Biochemist: The target is the regulatory protein RecX from Actinomycetes: MSVQGPDPHERGRRITSEQLRTAVAAVEARSSGSSDLPPLAPEAHDAATAALRLLRHRPRSEHELRERLLGKDHTPDAVDEALGRVRVWGLLDDADFASEWVRGRRRRRGRSRGALERELREKGVAEVHIAGAVSDIDESDEHEHATELVRARLARRTAASRRDADLQGERRRLVAFLGRRGYPTGLAMTVVDAELAAQVSP

The starting design is a 72-residue minibinder: MDARLRRIALRAALEADTSGEASEILNRILDEEGLEGDEAFAFPETYARAKRAKRGLSEEEREELREILRRA

Folding the sequences together gives this model.
């Protein structure tokens, strides 16, 4: 709702409580007659309350949340109904979970595409959501990211370490470093060899 | 649910793009407002209603509403 005024140069124009209420009411009217969600059965209400408590700590996949609720002795029917409601609330969405997992683990921990895929499968995320979450990671992105990781590690070396470098030992350590992040051995060797050769040729 | 909590729910719905963001904002609000029990359960319902209403808005309308809520 735009403010109607005779002159756009008016000073001190403020949004009143009535304008705010009107804007909120207009938004609510656009929900087009969908009023209240149906009440949950009492057992599902209890499961949904437990689900909310679990989600307070961190985002969770639907599979993890289901397993935790069943482990708390909620019945399968109650869990199904509760999780349906938590999805409607917008607090449970495996596509979102997968996307945030990829972004976070890629940035913070340097995980390869393959490692991210395996981790999401372990969380019970469906393949369609995994594929969507990693869709922007192609072979050139993998190579570039592995290269950045190796460069950052080489930049942290001390002057004494550089003078005494055992090149074959350093190669093995850098390949292992990328391996722990899930990069295939062939890619890791290619990246490490290229970066170590660049150090020799200033 | 009082008008203040509805306003907070609407602001949260305009700010969150993912379920993880929604959960984080919700947890912060529940802690800040001291909501427990049935009140903590009722707030997600208000949030869901606001989220559905948001889908019917243009990006210009969403931005105007964000500004209104920010100034309040």

Where does it sit?

Structural biologist: On a mostly helical surface. Target L20, A23, V24 and V27 form one hydrophobic patch, and L52, L55, W89 and L91 form another, with R30, R56, R85 and D96 nearby. All structures and outcomes here are computed, so they are plausible but untested. Each round's substitutions are made in the incumbent, the best binder design so far.

Biochemist: N27, in binder helix 2, rests against target R56. Is the N27R version a better binder than the starting design?

Structural biologist: No, they're predicted to be on par. Arginine reaches target L55, R56 and H57, but binder T18 and S19 lose packing, perhaps cancelling any gain.

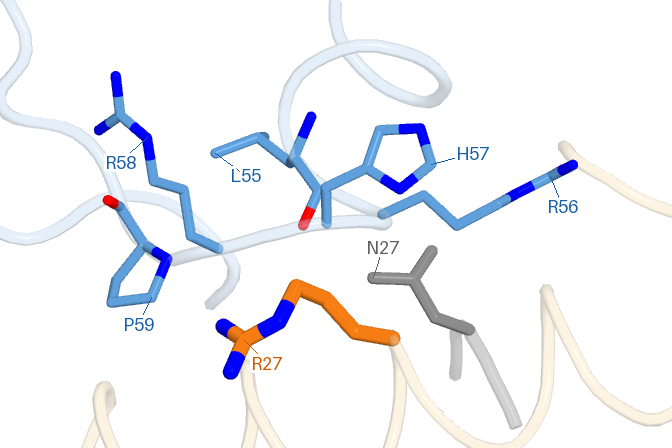
N27R beside target L55, R56 and H57, with the old side chain gray, the new one orange and target residues blue. The close-ups each come from a single predicted structure, whose polar contacts are dashed; the text goes by what most predictions agree on, which may be fewer bonds.

Biochemist: Binder D31 and R49 form salt bridges with target R56 and D36, K51 grazes target G90, and I68 packs on target L20 and A23. Is binding lost with D31E/R49A/K51F/I68E?

Structural biologist: Yes, predicted binding declines, and no reliable pose emerges. Removing a salt bridge or putting charge on a hydrophobic patch could be responsible.

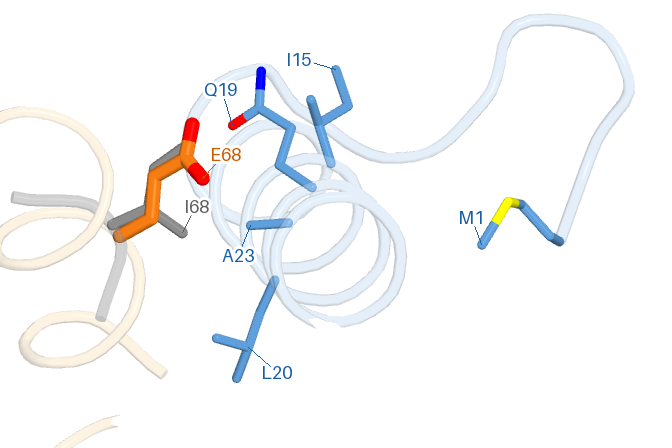
I68E with target Q19, L20 and A23.

Biochemist: Would I68L alone, at that helix 4 contact with target L20 and A23, bind less well than the incumbent?

Structural biologist: No, it's expected to bind better, and it becomes the incumbent. Leucine only brushes those residues, while binder F41 gains target L52, E45 gains target L37, and L65 loses packing. The local contacts don't explain the improvement.

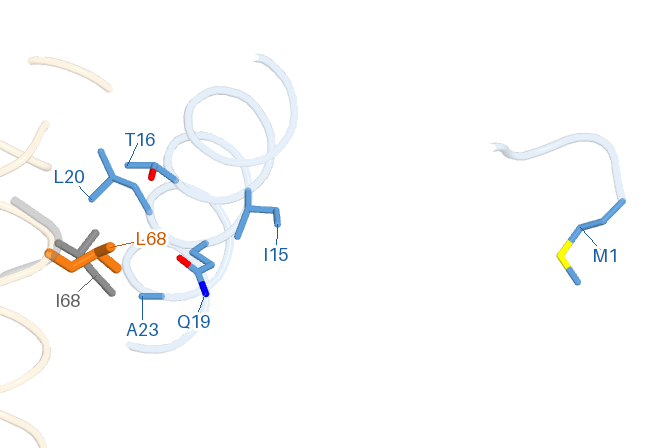
I68L with target I15, L20 and A23.

Biochemist: Binder D17 skims target D96, S23 hydrogen-bonds to the target L55 backbone, and L69 and A72 lie by target L20. Is D17F/S23D/L69F/A72G a better binder?

Structural biologist: No, it's predicted to be far poorer, with no dependable pose. Aspartate cannot normally donate a hydrogen bond as serine does, which may matter, but the substitutions aren't separated.

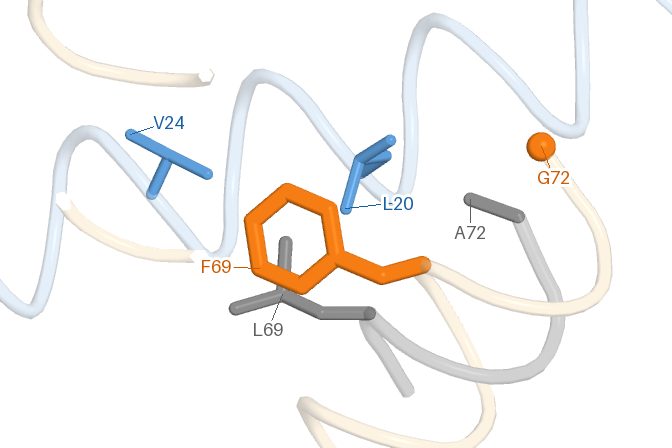
L69F/A72G with target L20 and V24.

Biochemist: P44, in binder helix 3, lies against target L52, W89 and L91. Is binding lost with P44L?

Structural biologist: No, the model shows a gain, and P44L is carried forward. Leucine keeps the same neighbours, binder D38 gains a hydrogen bond to target H45, and binder A48 meets target V88. Leucine probably fills this hydrophobic spot better, and may steady the helix.

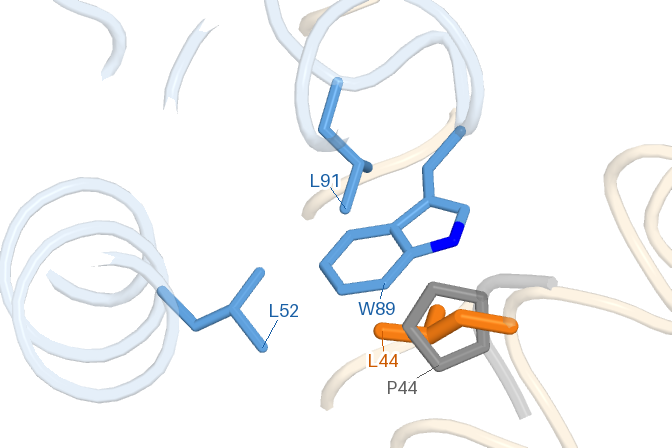
P44L with target L52, W89 and L91.

Biochemist: Binder R7 contacts target L20 and V24, A22 grazes target G90 and L91, and N27 hydrogen-bonds to target R56. Binder F41 sits among target L40, H45, A48, L52 and W89. Would R7V/A22V/N27K/F41Q bind less well?

Structural biologist: No, about as well by prediction, so the incumbent stays. The pose shifts, and binder S19 loses its hydrogen bond to target D96. Binder Q41 still packs on target H45 and W89 and hydrogen-bonds to T49 and the H45 backbone, possibly compensating for the missing ring.

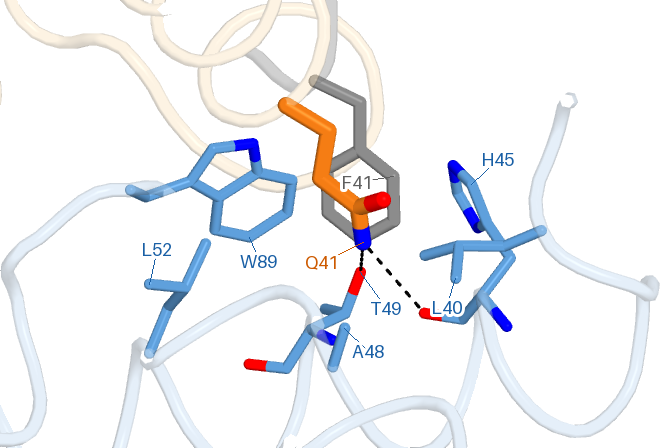
F41Q with target H45, T49 and W89.

Biochemist: Binder S19 packs on target L91 and L92, and its backbone hydrogen-bonds to target D96. Binder D31 pairs with target R56, Y47 brushes target W89, and L68 now touches target I15. Is S19P/D31S/Y47F/L68E a better binder?

Structural biologist: No, it's modelled as poorer. Proline moves to target D93 and D96 without the hydrogen bond, the R56 salt bridge disappears, and binder S23 releases target L55. Any of these losses could contribute.

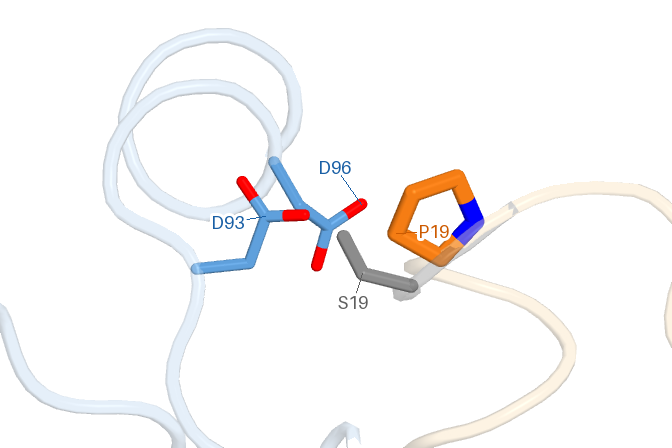
S19P with target D93 and D96, the old binder laid onto the new pose.

Biochemist: A50, in binder helix 3, has no lasting target contact. Is binding lost with A50F?

Structural biologist: No, predicted binding is preserved, and the incumbent stands. The ring lies on target V24, V27 and E28, so added contact needn't bring an advantage.

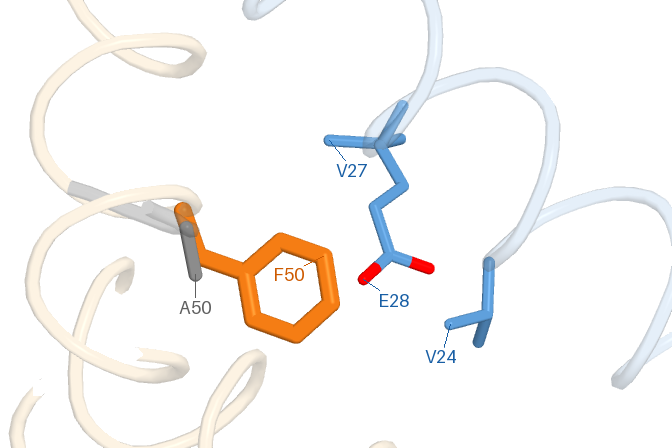
A50F with target V24, V27 and E28.

Biochemist: R71, in binder helix 4, packs on target I15, close to the like-charged target R13. Would R71Q bind less well?

Structural biologist: No, about as well in the model, so it isn't kept. Glutamine just reaches target T16, and binder L68 leaves target I15. Lost packing may offset the relief from repulsion.

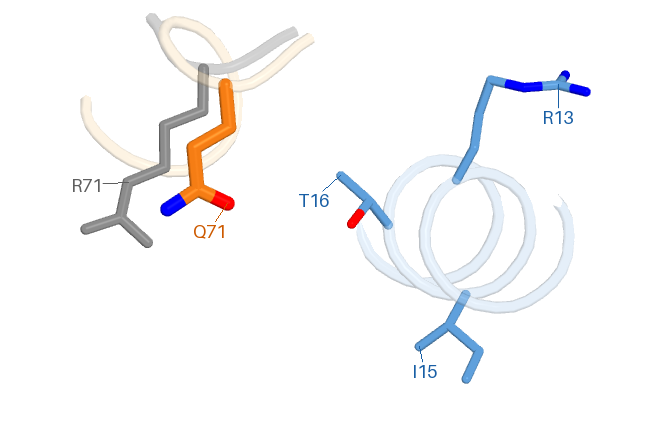
R71Q with target R13, I15 and T16.

Biochemist: Binder A3 has no stable partner, T18 rests on target D96, S19 holds target L91, L92 and D96, and Y47 skims target W89. Is A3E/T18D/S19P/Y47F a better binder?

Structural biologist: No, the prediction is much poorer. Binder E3 reaches target R21, but D18 makes no steady contact and P19 packs only on target D93. Aspartate may be repelled by target D96, though proline is also a suspect.

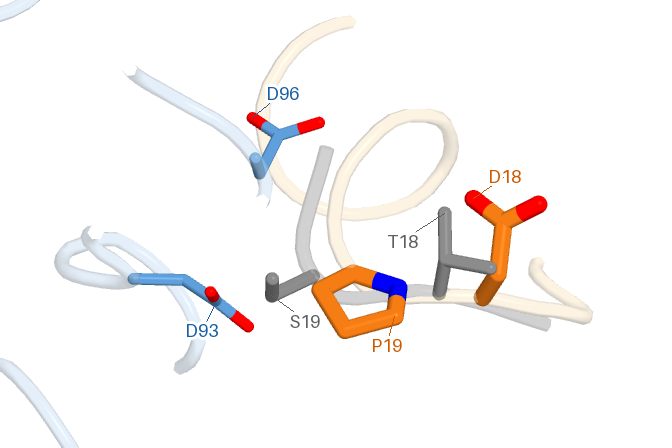
T18D/S19P with target D93 and D96, the old binder laid onto the new pose.

Biochemist: Binder F41 nestles in helix 3 against target L40, H45, A48, L52 and W89. Is binding lost with F41S?

Structural biologist: Yes, computed binding declines sharply. Serine offers only a hydrogen bond to target H45, the pose shifts, and binder L44 loses target L52 and L91. Serine is probably too short for a pocket that glutamine could still partly fill.

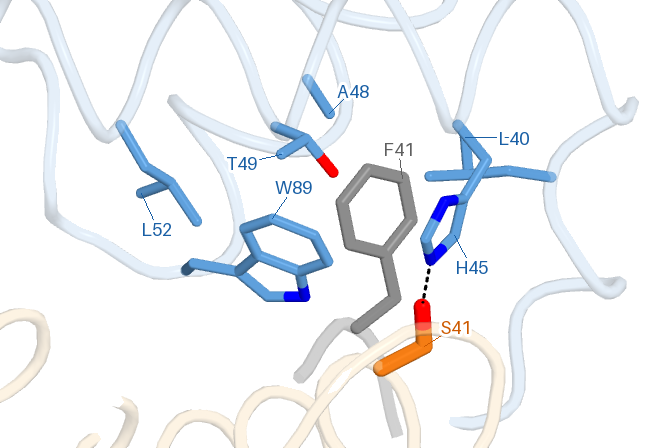
F41S with target L40, H45, L52 and W89.

Biochemist: Binder S23 and N27 hydrogen-bond to target L55 and R56. Binder E45 pairs with target R85 and hydrogen-bonds to W89, while L65 covers target A23 and V27. Would S23E/N27Q/E45W/L65F bind less well?

Structural biologist: Yes, far less well by prediction, with no trustworthy pose. Every side chain grows and the acid facing target R85 goes, so crowding and lost pairing are both plausible.

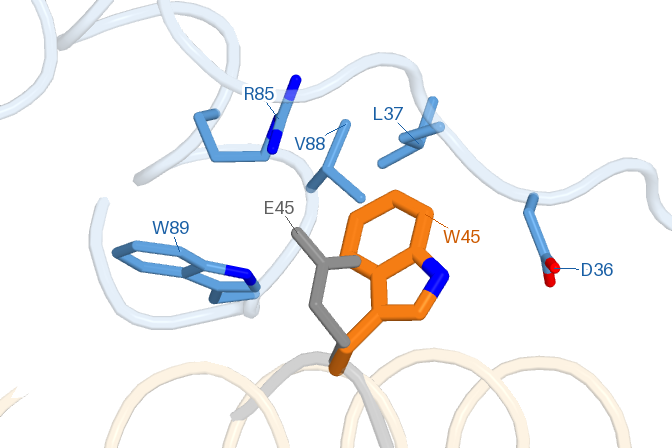
E45W with target L37, R85 and W89, the variant laid onto the earlier design's pose.

Biochemist: What about S19P alone, where binder helix 2 begins against target L91, L92 and D96? Is that a better binder?

Structural biologist: No, it's predicted to be far poorer. Proline packs on target D93 and D96, leaving the leucines, and binder T18 loses target D96. Proline has no backbone NH to donate, which likely breaks this anchor and fits both earlier variants containing it.

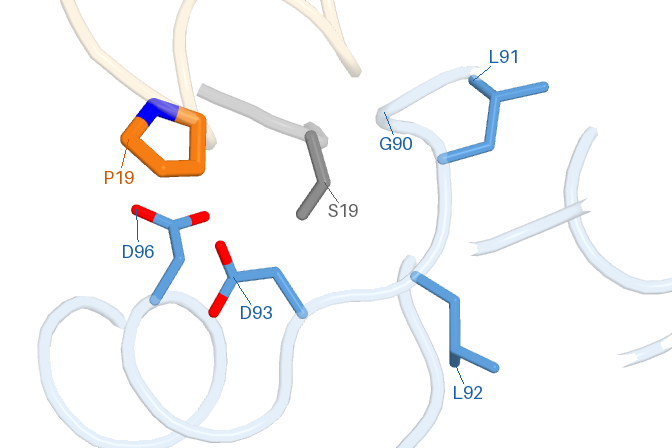
S19P with target L91, L92, D93 and D96.

Biochemist: Binder R7 touches target L20 and V24, E45 holds target R85 and W89, Y47 grazes that tryptophan, and L57 rests on target R30. Is binding lost with R7M/E45D/Y47D/L57I?

Structural biologist: Yes, modelled binding declines. Binder D45 keeps the salt bridge and hydrogen bond, but M7 misses target V24, and S19 loses target L91 and its D96 hydrogen bond. That loosening may explain it, though no single substitution can be blamed.

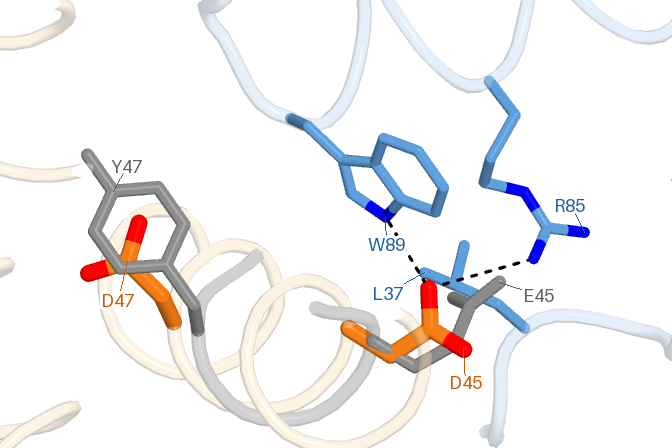
E45D/Y47D with target L37, R85 and W89.

Biochemist: Binder D38 hydrogen-bonds to target H45, E45 pairs with target R85, L65 packs on target A23 and V27, and A72 touches target L20. Would D38E/E45K/L65D/A72F bind less well?

Structural biologist: Yes, it's expected to bind much less well, and no convincing pose appears. Lysine would face a positive arginine and aspartate a hydrophobic patch, and either could be costly.

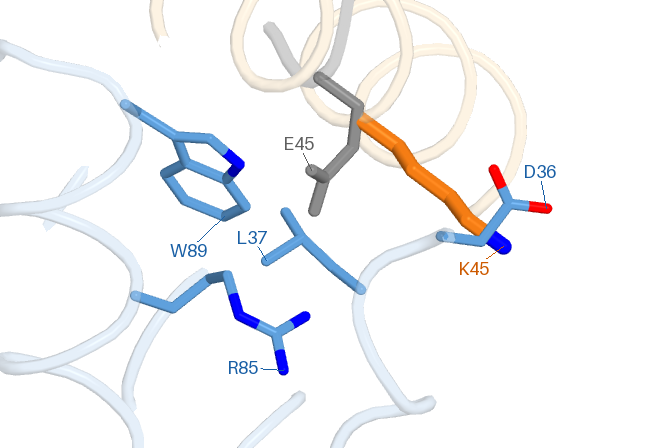
E45K with target L37, R85 and W89.

Biochemist: Binder N27 contacts target R56, E45 holds target R85 and W89, A50 lacks a steady partner, and loop residue L57 lies on target R30. Is N27H/E45D/A50F/L57M a better binder?

Structural biologist: Yes, it's predicted to be better, and it becomes the incumbent. Binder H27 hydrogen-bonds to the target L52 backbone and packs on L55 and R56. Binder D45 keeps both polar links and touches target L37, F50 covers target V24, V27 and E28, and M57 moves onto target V27. A50F alone was neutral and E45D appeared in a poorer variant, so the credit can't be assigned.

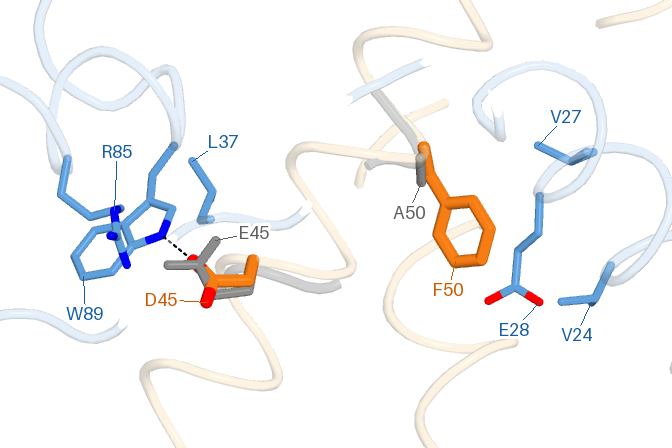
E45D/A50F with target V24, V27, E28, R85 and W89.

Biochemist: Binder F50 now lies across target V24, V27 and E28. Is binding lost with F50R?

Structural biologist: No, it's preserved in the prediction, and phenylalanine stays. Arginine gives up the valines for a salt bridge with target E28, apparently an even trade.

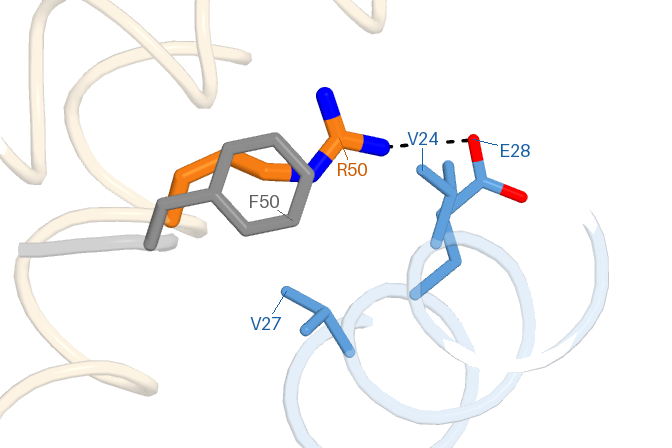
F50R with target V24, V27 and E28.

Biochemist: Which design comes out best?

Structural biologist: The one carrying N27H/P44L/E45D/A50F/L57M/I68L, predicted to bind far better than the start, with a confidently modelled interface: MDARLRRIALRAALEADTSGEASEILHRILDEEGLEGDEAFAFLDTYARFKRAKRGMSEEEREELRELLRRA

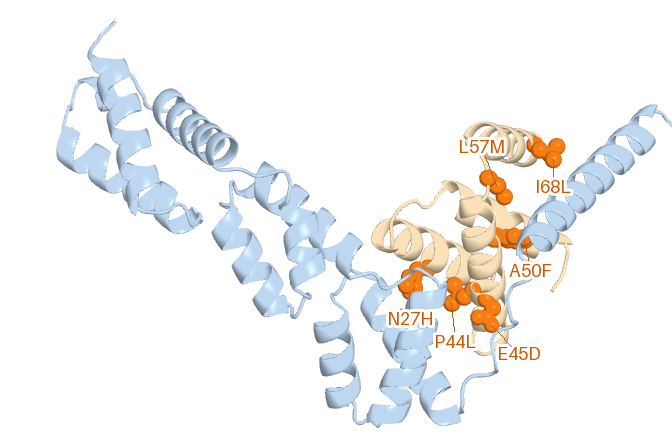
The final complex, target pale blue and binder pale orange, with side chains that differ from the start as orange spheres.

Biochemist: What does this target want from a binder?

Structural biologist: The predictions favor substantial hydrophobic side chains around target L52 and W89, with phenylalanine at binder 41 and leucine at 44. Glutamine at 41 passes in one combination, but serine fares badly. They also favor serine at binder 19, with its backbone NH free for target D96, so avoid proline there.

The other preferences rest more on contacts and combined substitutions. The best design has an acid at binder 45 for target R85 and W89, aspartate at 31 for target R56, and serine at 23 and histidine at 27 for the target backbone. Nonpolar residues at binder 57, 65 and 68 cover target V27 and L20, and leucine outperforms isoleucine at 68 on its own. Variants with acids at 23, 65 or 68, or without one at 45, are all predicted to be poorer. Binder positions 50 and 71 look tolerant, and extra contacts alone don't ensure better predicted binding.